Client: The target is a host attachment protein from Marinilabiliales: MKISKKKLGVWMDHTIAHIIEINKNTITSKTIESLSLQGENQNFGKDESLKHNTEKGELSEFFKRLREVIKDYSEVILFGPTNAKIELHNLLKEDSHFNNIKIDTETADNLTENQMHAFVKEHFENNINCI

The starting minibinder is: SPSSFLSKMIRDIREGARERGIELTPEELRELAREFLREVMKSPMRYAFYAYAYGDPNDPREREQRELFLRYLREYLEYARRVLRRLRRQ

Here is the predicted structure of the unmutated complex.
Amino acid sequence: MKISKKKLGVWMDHTIAHIIEINKNTITSKTIESLSLQGENQNFGKDESLKHNTEKGELSEFFKRLREVIKDYSEVILFGPTNAKIELHNLLKEDSHFNNIKIDTETADNLTENQMHAFVKEHFENNINCI
Amino acid sequence: SPSSFLSKMIRDIREGARERGIELTPEELRELAREFLREVMKSPMRYAFYAYAYGDPNDPREREQRELFLRYLREYLEYARRVLRRLRRQ
């Protein structure tokens, strides 16, 4: 039986996600950015950057990339300042492949990277409640 | 580590209490710290606590959050008598 008890925190809004993985005594993190954020300076003035439906397609692709990350974890906390985490959570609830993943959401203001790491660590490790 | 921030917070509580003319035993300091943390973790102040306990002292935003936490701690000490009466009766 190879069920991973991997735990993931995702701080996100509609344009960027900080992916925070806890492995024993280590925290690793990376970012995933929506295509609109990545192309902001490169696509200025192009007709493609002005397409009517580009923004909706970019958000959908952003969420697809986040789904691909989340599927490999057993417990996930989504947090952040906007309703993006709720929108993503609702999409995951509709997909039965995610039924065995515990997914929670929490509202959080803008945080530094260290505050994000501390939040995820304390959420899963519960160190303060054990004092 | 958990013991690292607890020791730091006990020092800050002792200093704040001394400034207010309140004398606390080591046991009272530990219990007050635990009670205070319990309240912090139920509120938005927990993010300022994360900066205080785990933050980078060189990050200006985390310094600001640390000062916010310390201000909250000092305000909590204004009501310390009520908490101490509860602890001493137990």
């Amino acid at each position: 039986m190879k069920i991973s008890k991997k735990k993931l925190g995702v701080w996100m809004d509609h344009t960027i996600a900080h992916i925070i993985e806890i492995n024993k005594n280590t925290i690793t993190s990376k970012t995933i950015e929506s295509l609109s954020l990545q192309g902001e300076n490169q696509n200025f003035g192009k007709d493609e950057s002005l397409k009517h439906n580009t923004e909706k397609g970019e958000l959908s692709e952003f969420f697809k990339r986040l789904r691909e990350v989340i599927k490999d974890y057993s417990e996930v906390i989504l947090f952040g300042p906007t309703n993006a985490k709720i929108e993503l959570h609702n999409l995951l609830k509709e997909d039965s492949h995610f039924n065995n993943i515990k997914i929670d959401t929490e509202t959080a203001d803008n945080l530094t990277e260290n505050q994000m790491h501390a939040f995820v660590k304390e959420h899963f490790e519960n160190n303060i409640n054990c004092i | 580590s958990p013991s690292s921030f607890l020791s730091k917070m006990i020092r800050d509580i002792r200093e704040g209490a001394r400034e207010r003319g309140i004398e606390l035993t080591p046991e009272e300091l530990r219990e007050l710290a635990r009670e205070f943390l319990r309240e912090v973790m139920k509120s938005p102040m927990r993010y300022a606590f994360y900066a205080y306990a785990y933050g980078d002292p060189n990050d200006p935003r985390e310094r600001e959050q640390r000062e916010l936490f310390l201000r909250y701690l000092r305000e909590y000490l204004e009501y310390a008598r009520r908490v101490l009466r509860r602890l001493r009766r137990q």

Consultant: Take every structure and binding effect here as a prediction from modelling, with nothing measured.

Client: The opening round edits the binder's Arg61 to Leu. Verdict?

Consultant: Detrimental, by prediction. In the parent, meaning the best design so far, Arg61 sits in helix 4 and rests against the target's Thr112. With leucine, the complex has no reliable placement, so any new contact is unknown. The parent stays.

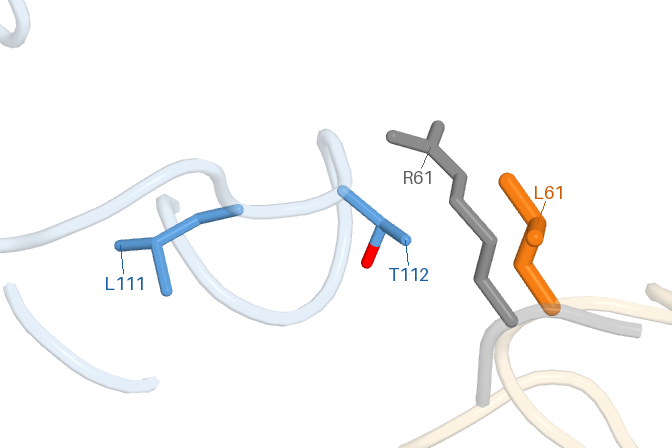
Arg61 to Leu near the target's Leu111 and Thr112, with the old side chain gray, the new one orange and target residues blue. In every panel, a dashed line is a polar contact in that particular model; the text goes by what most predictions agree on, which may be fewer bonds.

Client: In which direction does Arg61 to Asn push binding?

Consultant: Downward, in the model. Asparagine is polar where leucine is greasy, yet the pose is again uncertain. Both are shorter than arginine and uncharged, so reach toward Thr112 or charge may matter. We keep arginine.

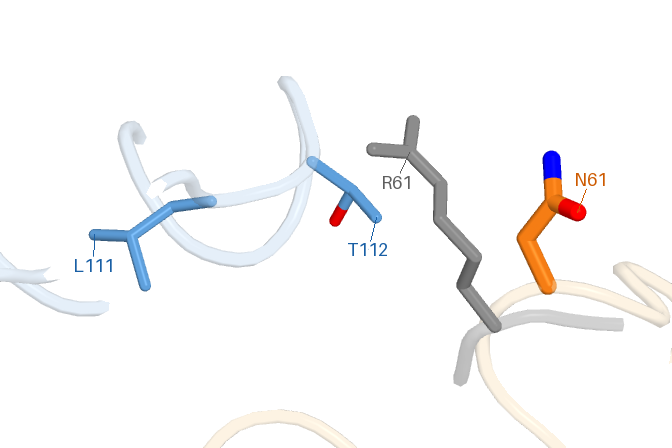
Arg61 to Asn beside the target's Leu111 and Thr112.

Client: Does Tyr50 to Arg raise, lower or preserve binding?

Consultant: It is predicted to lower it sharply. Tyr50, in binder helix 3, lies against Ala118, Phe119 and Glu122 on a target helix. Arginine could in principle pair with that glutamate, but no dependable pose emerges. I infer that a flexible, charged chain replaces the ring poorly over alanine and phenylalanine. Tyrosine stays.

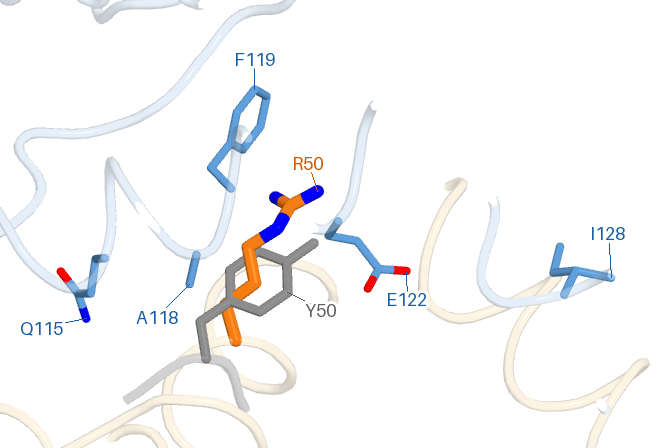
Arg in place of Tyr50, with the target's Ala118, Phe119 and Glu122.

Client: Does Pro2 to Leu reduce the binder's hold?

Consultant: No, the modelled hold is about the same. Proline, in the binder's opening loop, only grazes the target's Asn127, and so does leucine. The edit is not carried forward.

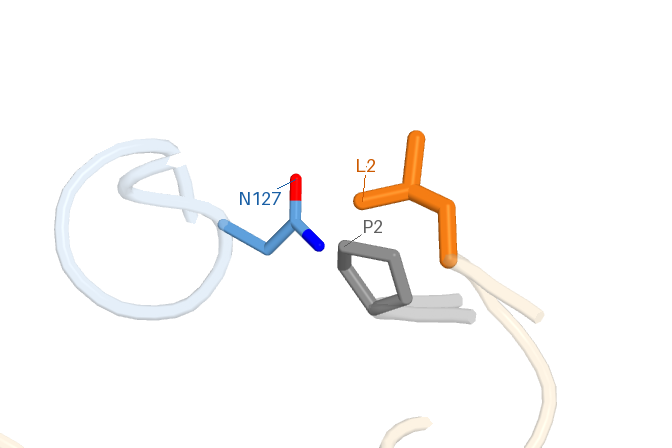
Pro2 to Leu near the target's Asn127, with the old binder laid onto the new pose.

Client: Verdict on Tyr54 to Arg?

Consultant: Computed to be detrimental. Tyr54, a turn along helix 3 from Tyr50, presses on the target's Ala118 and Glu122 and hydrogen-bonds to that glutamate. The arginine variant cannot be placed with confidence. Tyrosine offers a flat surface and a hydroxyl together, which an opposite charge apparently cannot replace. The parent stands.

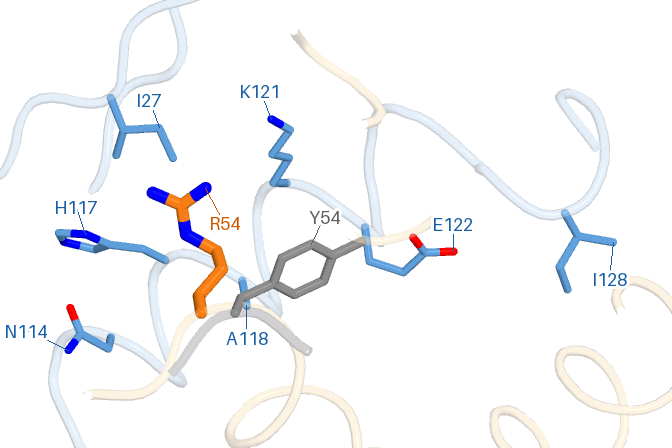
Tyr54 to Arg among target residues including Ala118, Lys121 and Glu122.

Client: Which way does a round combining Arg34 to Met, Arg46 to Leu and Asp56 to Glu push binding?

Consultant: Far downward, the prediction says. In the parent, Arg34 in helix 2 touches the target's terminal Ile131 and hydrogen-bonds to its backbone. Arg46 in helix 3 forms a salt bridge with the target's Glu106, while Asp56, in a loop, only brushes Asn114. The variant's pose is unresolved. Methionine and leucine cannot make those polar links, a plausible cause, but no single edit can be blamed. None is kept.

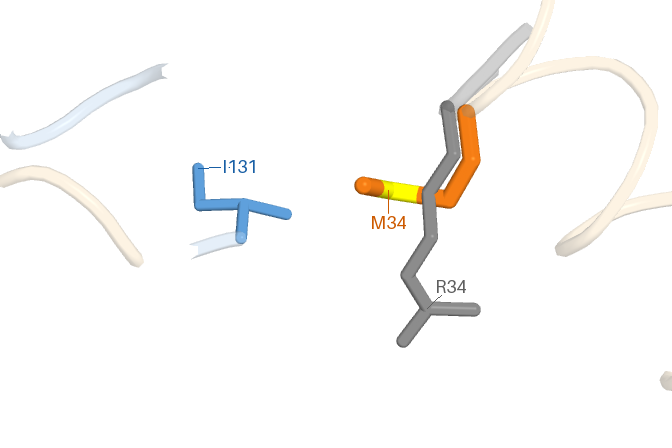
Arg34 to Met by the target's Ile131, with the variant laid onto the earlier design's pose.

Client: Does Arg61 to His raise, lower or preserve binding?

Consultant: Lowers it, by prediction. Histidine puts a compact, mostly neutral ring where arginine meets Thr112, and the placement becomes unreliable. Three different replacements now fare worse, consistent with this parent preferring a long, positive side chain here. Arginine remains.

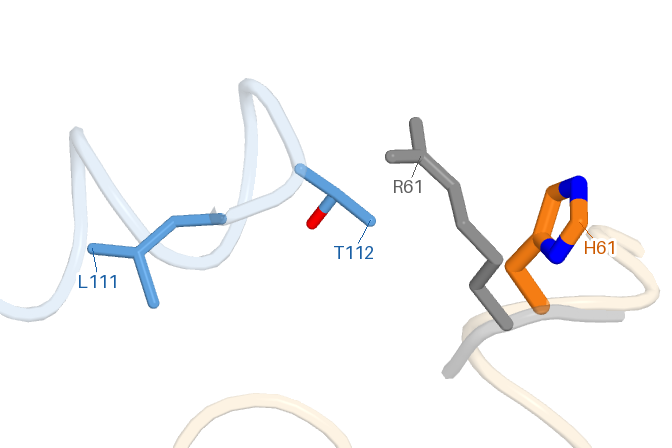
His replacing Arg61, near the target's Leu111 and Thr112.

Client: Does Tyr47 to Trp weaken the hold?

Consultant: No, the predicted hold becomes firmer. From helix 3, both residues nestle against the target's Ala108, Leu111 and Phe119, and both make a backbone hydrogen bond to Gln115. The partners are unchanged, so my inference is that the larger indole ring covers this hydrophobic patch more fully. The Trp47 design becomes the parent.

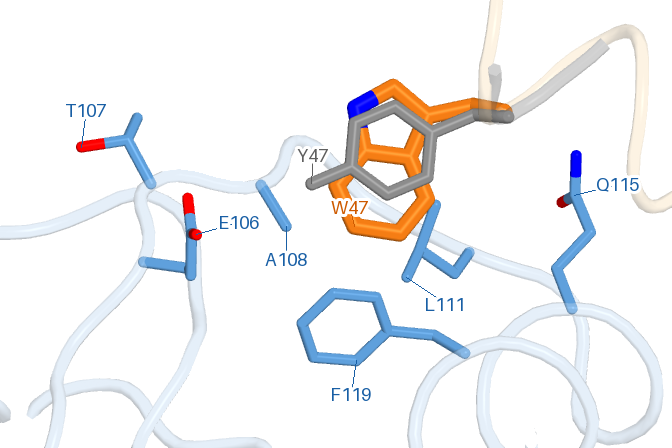
Tyr47 to Trp, with target residues including Ala108, Leu111, Gln115 and Phe119.

Client: And the verdict on Val83 to Ile?

Consultant: Essentially neutral in the model. Neither residue at this helix 4 position keeps steady contact with the target, so the extra carbon has little to offer the interface. The parent keeps valine.

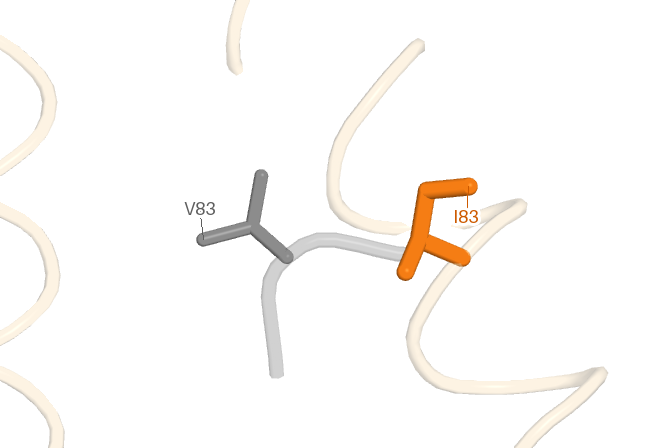
Val83 to Ile, with the old binder laid onto the new pose and no target residue close enough to draw.

Client: Where does Tyr50 to His send binding?

Consultant: Steeply downward, as computed. Histidine is aromatic too, but smaller and more polar, and the model finds no convincing arrangement. Covering the target's Ala118, Phe119 and Glu122 seems to take more than just any ring. The edit is dropped.

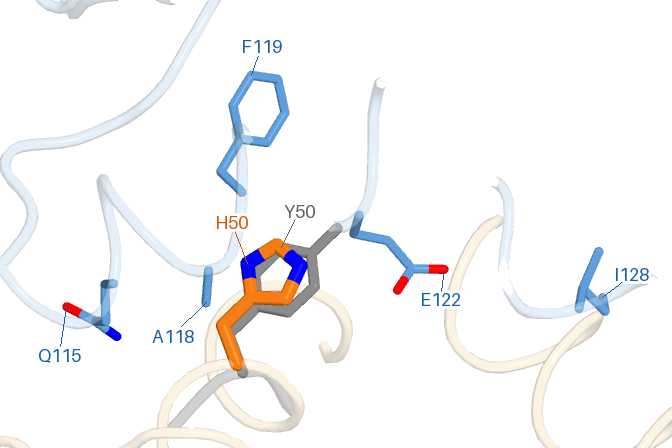
Tyr50 to His facing the target's Ala118, Phe119 and Glu122.

Client: Do Phe5 to Met, Leu6 to Ile and Tyr50 to Gln together raise, lower or preserve binding?

Consultant: They are expected to lower it greatly. The parent's Phe5 and Leu6, in helix 1, both lean on the target's Ile131. Their replacements remain hydrophobic, whereas glutamine removes the ring over Ala118 and Phe119. No trustworthy pose results. The earlier rounds make position 50 a suspect, though this one cannot separate the three. The parent is unchanged.

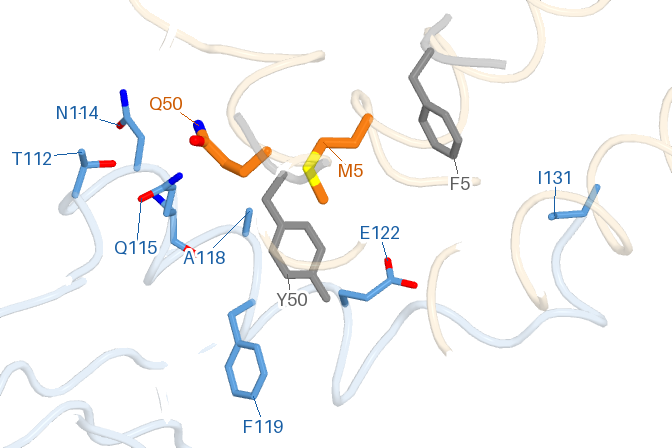
Tyr50 to Gln and Phe5 to Met, with target residues including Ala118, Phe119, Glu122 and Ile131.

Client: Is the hold reduced by Ser3 to Pro, Leu6 to Phe and Ala51 to Leu?

Consultant: No, it is predicted to become much firmer. Ser3, in the opening loop, has no lasting contact, while proline settles against the target's Asn127 and Ile131. Phe6 keeps leucine's contact with Ile131, using a broader side chain. In helix 3, Ala51 hardly reaches the target's Gln115, but leucine fits against both Asn114 and Gln115.

Elsewhere, the binder's Phe5 gains contact with Asn127, and Tyr54 with Lys121 and Glu122. Its Arg61 and Glu62 let go of Thr112, so that contact is dispensable in this design. Added packing in two regions probably helps, but the credit belongs to the set. This is the new parent.

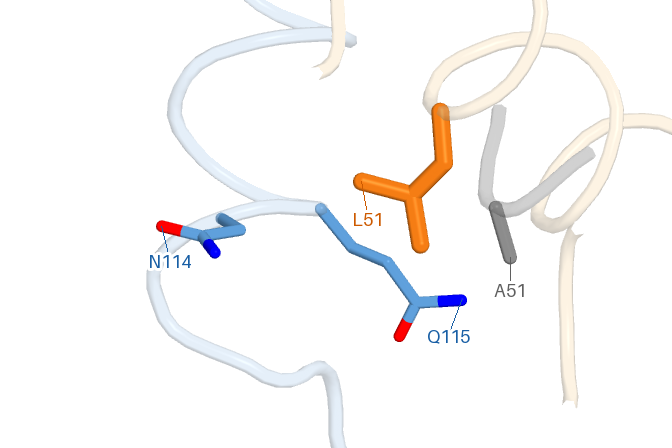
Ala51 to Leu beside the target's Asn114 and Gln115.

Client: What is the verdict on Phe5 to Leu, Phe6 to Leu and Leu37 to Tyr?

Consultant: Strongly detrimental, by prediction, and the pose shifts. Position 5 trades the target's Asn127 and Ile128 for Glu122. Leu6 still touches Ile131 and adds Asn127. In helix 2, Tyr37 keeps leucine's contact with Ile128 and adds Ile131, which the binder's Arg30 now also meets.

However, Pro3 loses Ile131, and the binder's Met41 and Phe49 both lose Ile128. Shrinking two side chains while enlarging another may upset the fit around those isoleucines, although the individual effects are unknown. We stay with the parent.

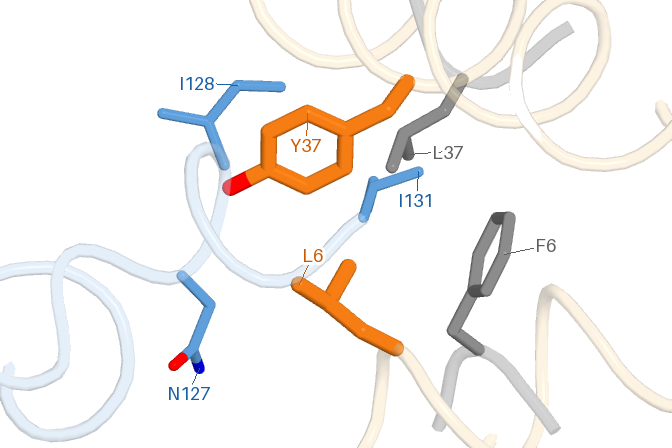
Leu37 to Tyr and Phe6 to Leu around the target's Asn127, Ile128 and Ile131.

Client: In which direction does Trp47 to Tyr push binding in this parent?

Consultant: Far downward, in the model. Tyrosine retains the target's Ala108 and Leu111 and the backbone bond to Gln115, and adds a hydrogen bond to the backbone of Asp109. But it loses Phe119. The binder's Phe5 also parts from Ile128, and its Asp59 and Glu62 lose contacts with Asn114. This single reversal supports tryptophan's value in a second setting, and suggests that its larger ring steadies the wider interface. Trp47 stays.

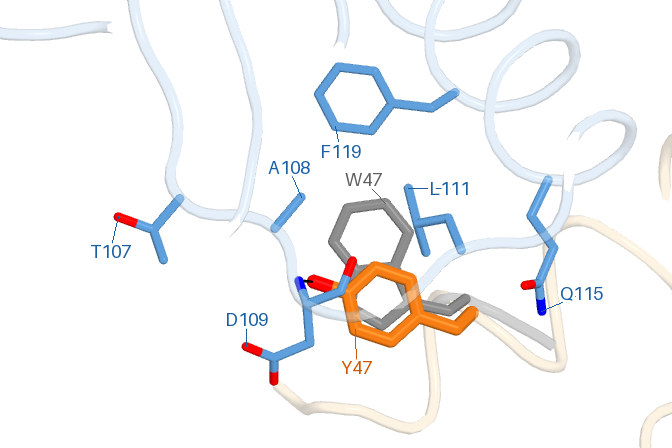
Trp47 to Tyr, with target residues including Ala108, Asp109, Leu111 and Phe119.

Client: Does Glu62 to Asp raise, lower or preserve binding?

Consultant: Raises it, as predicted. Both acids, in helix 4, touch the target's Asn114 and hydrogen-bond to it, so the contacts do not explain the gain. Aspartate is one carbon shorter and might make the same bond with less flexibility to give up. Asp62 joins the parent.

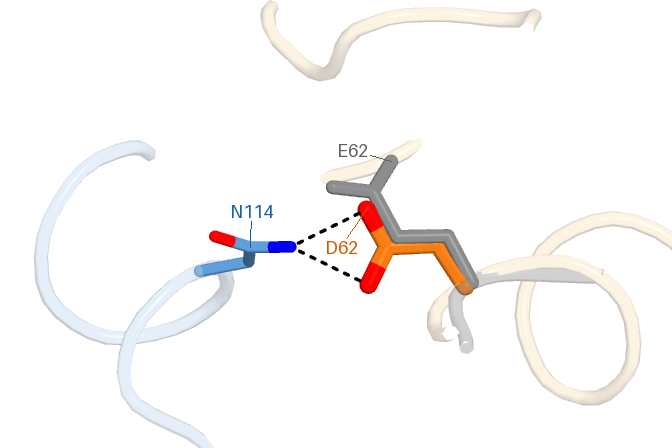
Glu62 to Asp next to the target's Asn114.

Client: Does Tyr50 to Trp loosen the hold?

Consultant: Yes, the computed hold is greatly reduced. Tryptophan keeps the target's Ala118, Phe119 and Glu122 and also reaches Ile128. Meanwhile, the binder's Leu37 gains Ile131 and its Met41 loses Ile128. The bulkier ring may crowd its neighbors. With arginine and histidine also faring badly, this site seems to suit tyrosine's particular size and shape. The edit is discarded.

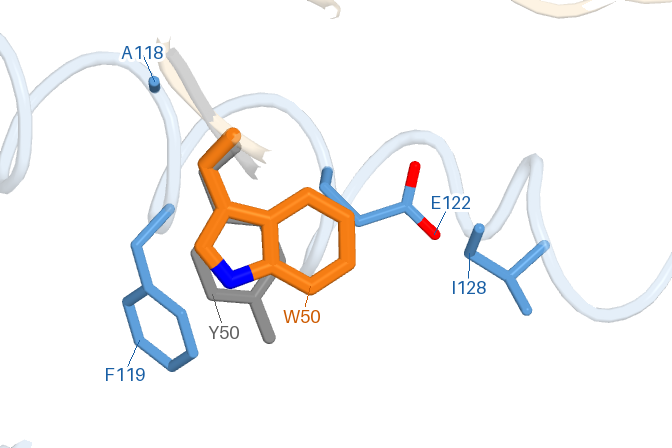
Tyr50 to Trp, with the target's Ala118, Phe119, Glu122 and Ile128.

Client: Which design comes out best overall?

Consultant: The one carrying Ser3 to Pro, Leu6 to Phe, Tyr47 to Trp, Ala51 to Leu and Glu62 to Asp. It is predicted to bind far better than the start, with a confidently modelled interface: SPPSFFSKMIRDIREGARERGIELTPEELRELAREFLREVMKSPMRWAFYLYAYGDPNDPRDREQRELFLRYLREYLEYARRVLRRLRRQ

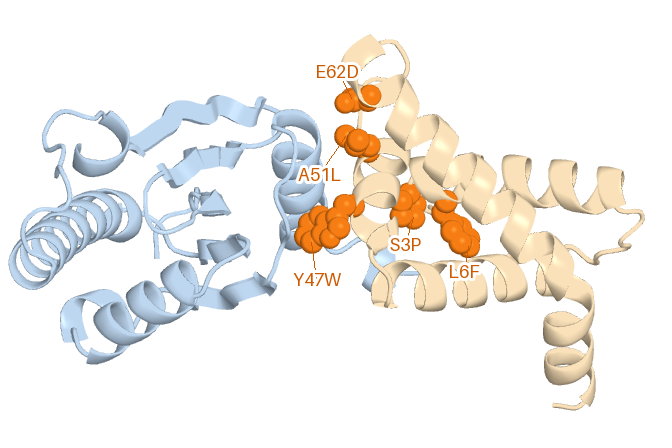
The whole final complex, target pale blue and binder pale orange, with side chains that differ from the start as orange spheres.

Client: So what does this target want from a binder?

Consultant: The predictions favor an aromatic face on binder helix 3. Position 47 prefers tryptophan against the target's Ala108, Leu111 and Phe119. Position 50 prefers tyrosine over Ala118, Phe119 and Glu122, and position 54 a tyrosine that both packs and hydrogen-bonds to Glu122.

They also favor nonpolar cover for the target's Ile128 and Ile131, supplied by the binder's Pro3, Phe5, Phe6, Met41 and Phe49, with Leu51 against the target's Asn114 and Gln115. Support for these comes from contacts and grouped edits only. Among polar positions, a short acid at 62 suits Asn114. The binder's Asp59 also bonds to Asn114, its Gln65 bonds to Gln115, and its Arg46 pairs with Glu106.

The models argue against replacing Tyr50 with something smaller, charged or bulkier, putting arginine at 54, or reshaping the cluster around the isoleucines wholesale. Replacing Arg61 fares poorly in the starting design, while the edits at positions 2 and 83 make little predicted difference.